# Designing a minibinder for bacterial ribonuclease P protein

Target, the protein component of bacterial ribonuclease P: MGSYSFPKTERLLKRADFLKLSRSGRTKQTRYFIAAMLGSETDTTRLGITVSKRVGNAVERNRIKRIVRDYYRLNRDTISGNRDINIIARKYVASLNNREVRDELGKLFKKIVRSDG

Starting binder, 76 residues: MTREEVLEIVVKALIKYAKEEDAKFSDEEIEKVVRQYFSENPERLDELVEAMQNNPGGEYMLEYYAVLLYGILKNQ

The target's site combines a helical patch around F18, L19 and S22, strands carrying I34, T50 and I88, and basic K53, R54 and R90. The binder lays helix 4 across the helical patch and strands, while helix 1 faces target S52 through R54. All structures and binding changes here are computed, not measured in the lab. Mutations always refer to the binder.

## Helix 4 and the acidic end of helix 1

Problem: Is there any binding benefit from Y60G+E63Y?

Solution: Yes, a predicted benefit, making this the running best. Y60 hydrogen-bonded to target T27 and lay against Q29 and I34; glycine leaves only glancing contact. Y63 trades a salt bridge with target R90 for a hydrogen bond to S52 and packing against R54, I88 and R90. Either mutation could be responsible.

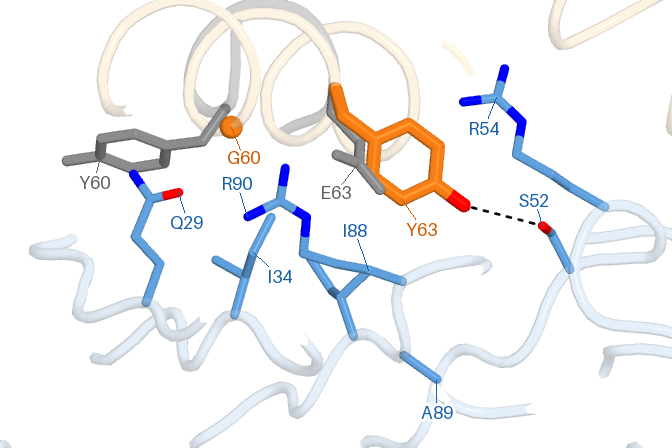
Y60G+E63Y near target Q29, S52 and R90, with old side chains gray, new ones orange and target residues blue. These views use one predicted model apiece and draw its polar contacts as dashes; the text goes by what most predictions agree on, which may be fewer bonds.

Problem: Does E20Y bind more tightly than the running best?

Solution: No; predicted binding is far weaker, with no reliable placement on the target. Uncharged tyrosine cannot replace E20's salt bridge to target R54, which suggests that charge matters here.

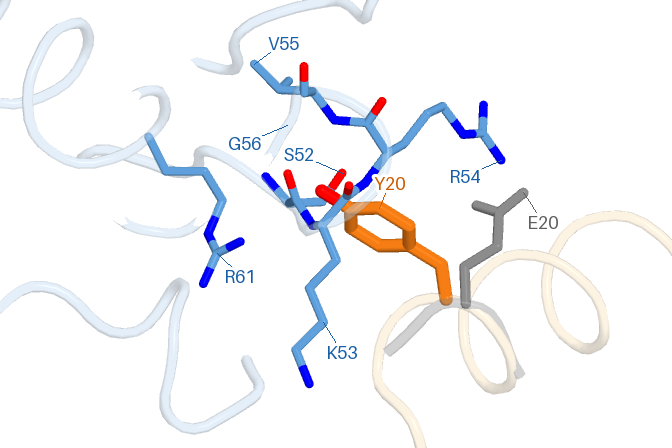
E20Y overlaid on the earlier pose, near target K53 and R54.

Problem: Does L68H+G71W help or harm?

Solution: It harms predicted binding greatly. H68 keeps leucine's contact with target S22 but loses L21. Where G71 only grazed target F18, tryptophan presses against R15, F18 and L19. The binder shifts, and its Y37 loses hold of target S22. Tryptophan's bulk may be the cause, though neither mutation is tested alone.

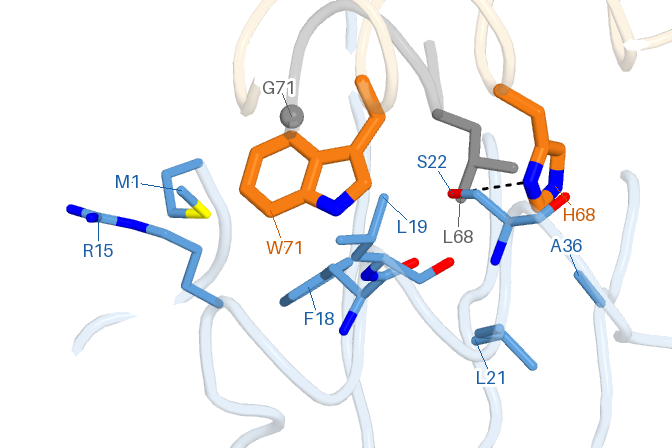
L68H+G71W beside target F18, L19 and S22.

Problem: Any benefit from Y17W+L68F?

Solution: None. It is a large predicted liability, leaving the binder's position uncertain. Y17 rested against target S52, and L68 against L21 and S22. Either larger replacement might crowd its neighbors.

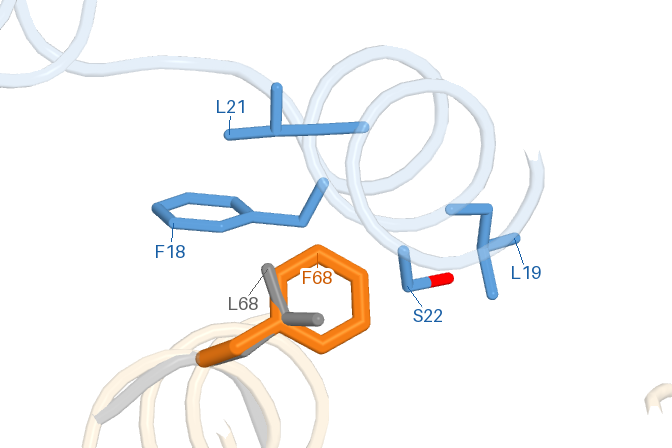
L68F overlaid on the earlier pose, near target L21 and S22.

Problem: Does E20R+L68F tighten binding?

Solution: No; predicted binding is much weaker, with no dependable pose. Arginine puts a positive charge where E20 paired with target R54, so repulsion is plausible. Phenylalanine again replaces the leucine beside target L21 and S22, and may share the blame.

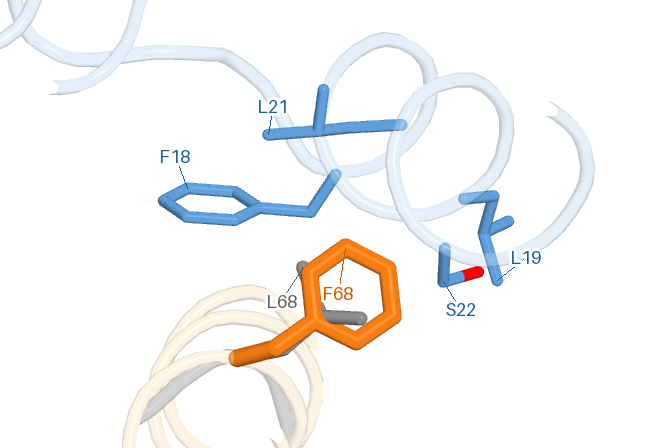
L68F from this pair, overlaid on the earlier pose beside target F18, L21 and S22.

Problem: Plainly, does G60D+V67T help or harm?

Solution: It harms, severely, in the prediction, and no convincing pose emerges. Aspartate adds charge where G60 skimmed target Q29, I34 and R90. Threonine adds a hydroxyl where V67 nestled against target T50 and I88. Burying either polar group could be costly.

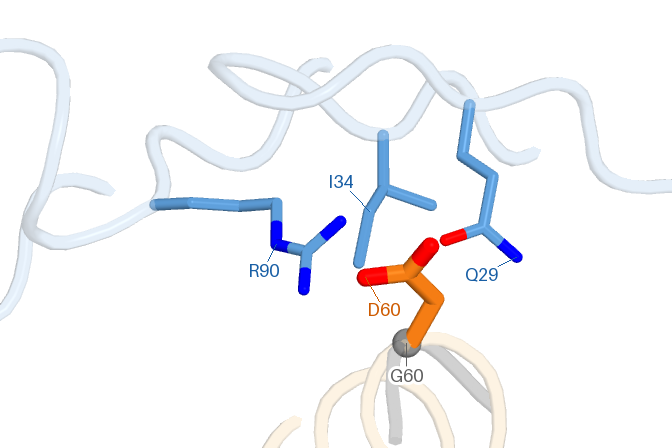
G60D overlaid on the earlier pose, near target Q29, I34 and R90.

## The edges of the interface

Problem: Does binding gain anything from E21F+N75M?

Solution: Nothing. The pair is a major predicted liability, with no trustworthy pose. E21 touched target S52 and hydrogen-bonded to K53's backbone, a bond phenylalanine's side chain cannot make. N75 lay against target R15; methionine's effect there cannot be separated out.

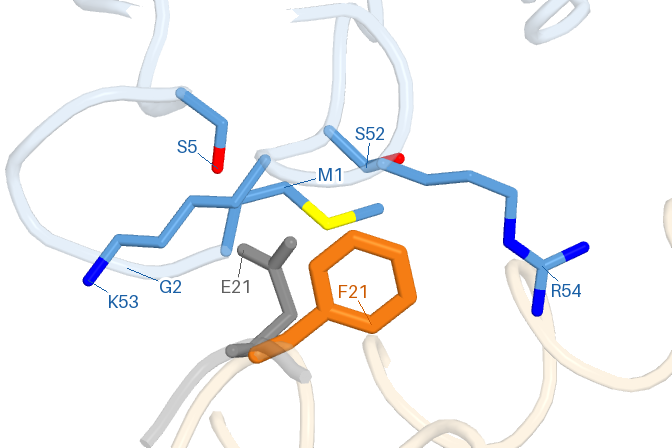
E21F overlaid on the earlier pose, near target S52 and K53.

Problem: Does Y37F+N75L bind more tightly than the running best?

Solution: Yes, it is predicted to, and both mutations carry forward. On helix 2, F37 gives up tyrosine's hydrogen bond to target S22's backbone but now packs against L19 and R23 as well as S22. L75 keeps target R15 and adds F18. Both plausibly suit the helical patch's nonpolar surface. Binder K16 also no longer sits near the like charge of target R54.

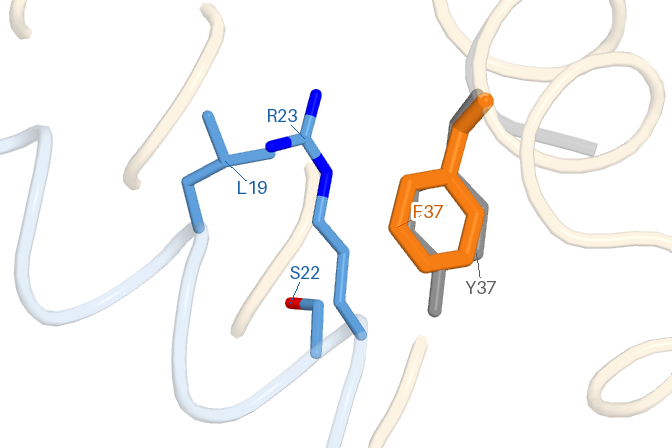
Y37F against target L19, S22 and R23.

## Helix 4 and its neighbors on helix 1

Problem: Does V67Q+I72D help or harm?

Solution: It badly harms predicted binding, and the pose becomes unreliable. V67 covered target T50 and I88, while I72 covered R15, F18 and L19. Polar glutamine and charged aspartate probably suit these largely greasy surfaces poorly.

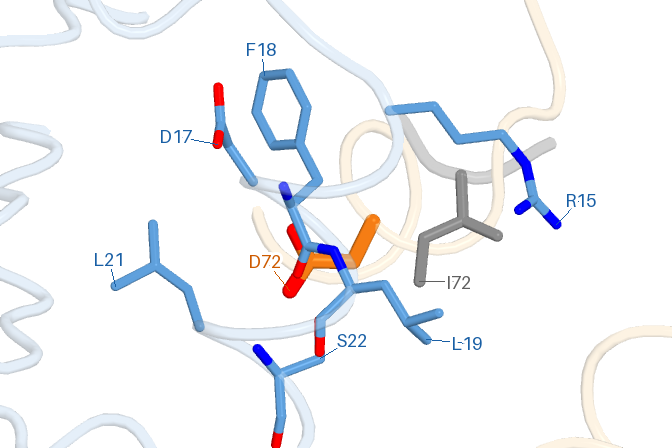
I72D overlaid on the earlier pose, near target R15, F18 and L19.

Problem: Any benefit from E20I+E59H?

Solution: None. It is a predicted liability. I20 packs against target K53 and R54 but forfeits the salt bridge, and binder Y63 loses its contacts with target S52 and R54. Position 59 only brushes target R90 either way, so the lost acid at 20 is the likelier cause.

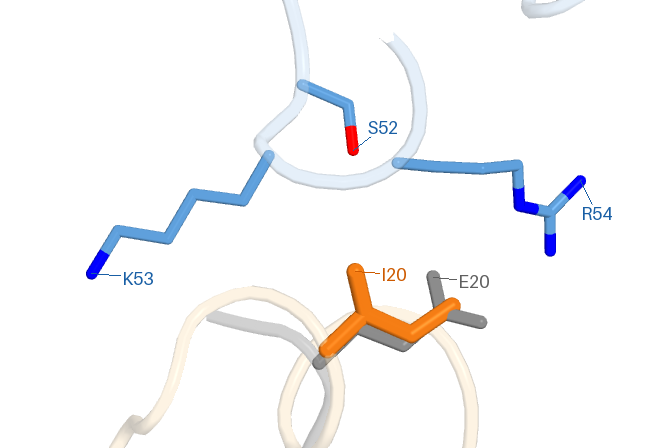
E20I beside target S52, K53 and R54.

Problem: Does Y64F bind more tightly?

Solution: Yes, predicted binding is tighter, and this becomes the running best. The ring stays against target T27 and A36, losing I34 and the hydrogen bond to L21's backbone. Binder Y63 picks up target I34, and binder R44 gains target S24. Perhaps the hydroxyl's bond did not repay the cost of burying it.

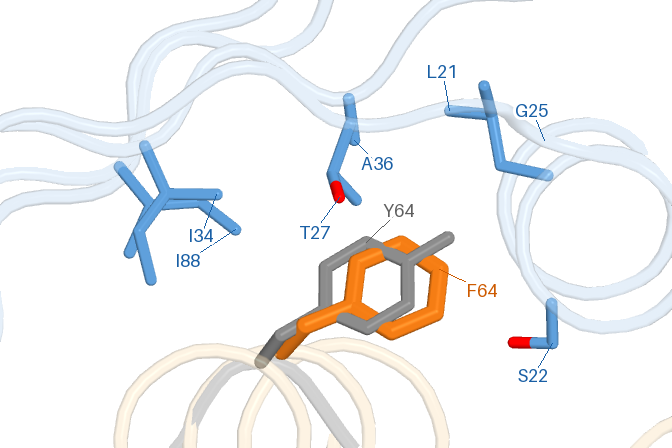
Y64F among target L21, T27, I34 and A36.

Problem: Does L69F help or harm?

Solution: Neither, really, in the prediction, so L69 stays. Both side chains merely graze target S22, and the ring finds no new partner.

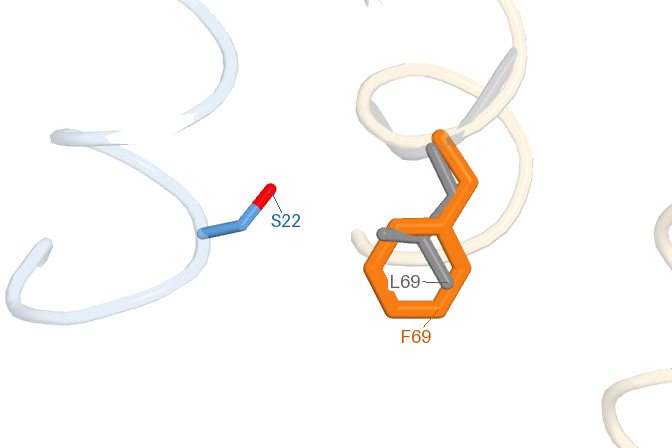
L69F near target S22.

Problem: Is there any benefit from Y17V+E59D?

Solution: None. The predicted loss is large, and the binder has no credible placement. Valine may be too short to replace Y17 against target S52. E59 scarcely reached target R90 and Y92, so shortening it seems the lesser suspect.

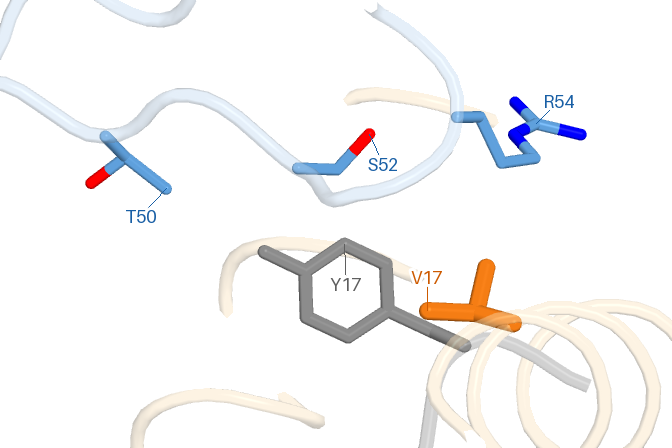
Y17V overlaid on the earlier pose, near target T50, S52 and R54.

Problem: Does Y63E+L68H bind more tightly than the running best?

Solution: Yes, it is predicted to, and both mutations are kept. The restored E63 gives up tyrosine's contacts with target S52 and I88 but forms salt bridges to both R54 and R90. H68 retains target F18 and L21, loses S22 and adds a hydrogen bond to N86. Binder F64 gains target L21 and S22.

Histidine therefore can fit at 68, which casts suspicion on G71W in the earlier pair, although the surrounding binder has also changed.

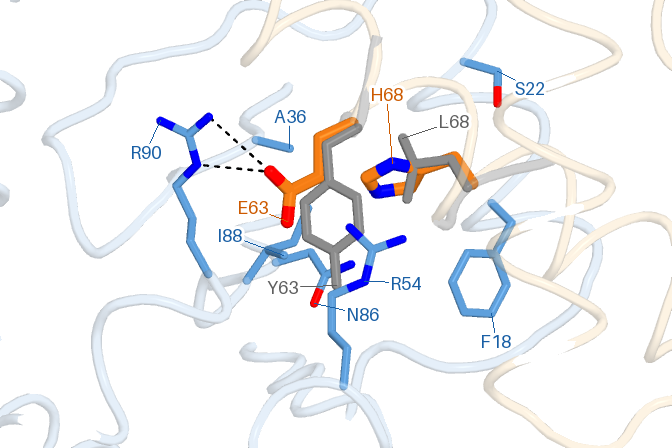
Y63E+L68H with target F18, R54, N86 and R90.

Problem: Does G60A+Y65F help or harm?

Solution: Neither; predicted binding is about the same, and the running best stands. A60 packs against target Q29 and I34, which glycine only skimmed, while position 65 remains marginal to target S22. Binder E63 loses its bridge to target R54, possibly offsetting the added packing.

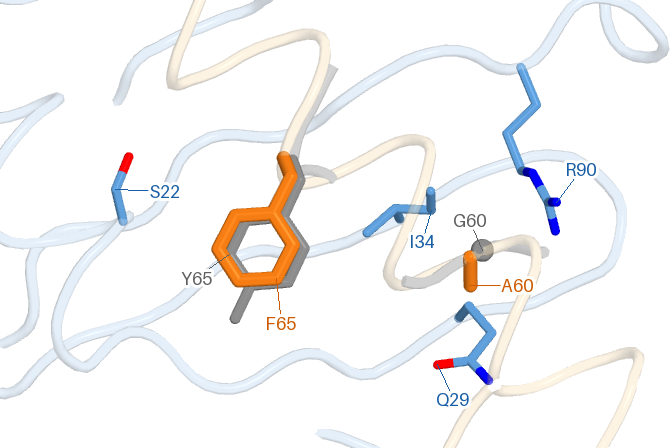
G60A+Y65F near target S22, Q29 and I34.

Problem: Any benefit from E20D+G57N?

Solution: No predicted benefit and no harm, so neither is adopted. D20 preserves the salt bridge to target R54, with less packing. N57 keeps glycine's backbone hydrogen bond to target Q29 and adds packing there, while binder E63 loses its bridge to target R54. Either acid seems serviceable at 20.

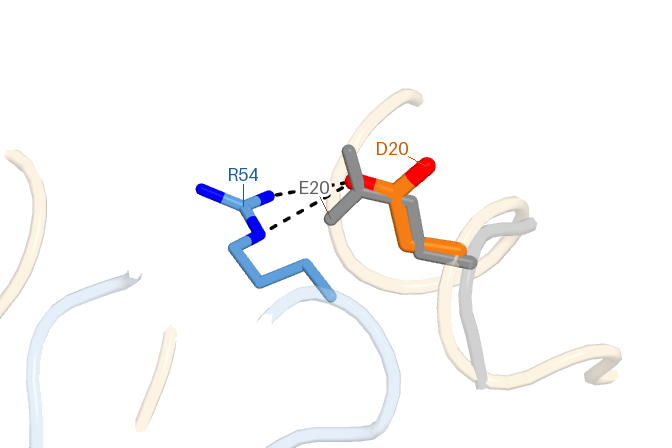
E20D beside target R54.

## The whole interface

The best design overall is the one reached with Y63E+L68H: MTREEVLEIVVKALIKYAKEEDAKFSDEEIEKVVRQFFSENPERLDELVEAMQNNPGGEGMLEFYAVHLYGILKLQ

It differs from the start by Y37F+Y60G+Y64F+L68H+N75L, and is predicted to bind far better, with a confidently modelled interface.

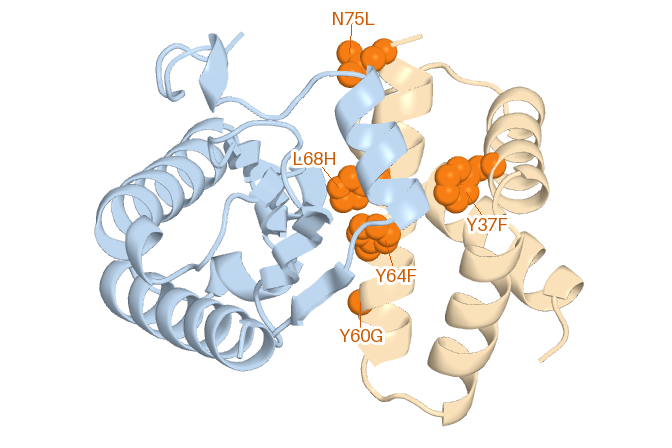
The final complex, target pale blue and binder pale orange, with side chains that differ from the start as orange spheres.

What does this target want? The predictions favor acids facing its basic residues: binder E20 and E63 at target R54, E63 also at R90, and D22 at K53. Beside them, binder Y17 rests on target S52 and E21 bonds to K53's backbone.

They also favor nonpolar side chains elsewhere: binder F37, I72 and L75 on the helical patch, and F64 and V67 on the strands. Binder H68 combines packing with a hydrogen bond to target N86, and binder R44 bonds to the target's backbone at S22, R23 and G25. Glycine or alanine appears to serve at 60.

They argue against losing the acid at 20. More tentatively, since these changes came in pairs, they discourage polar residues at 67 and 72, aspartate at 60, large rings at 21, 68 and 71, and replacing Y17.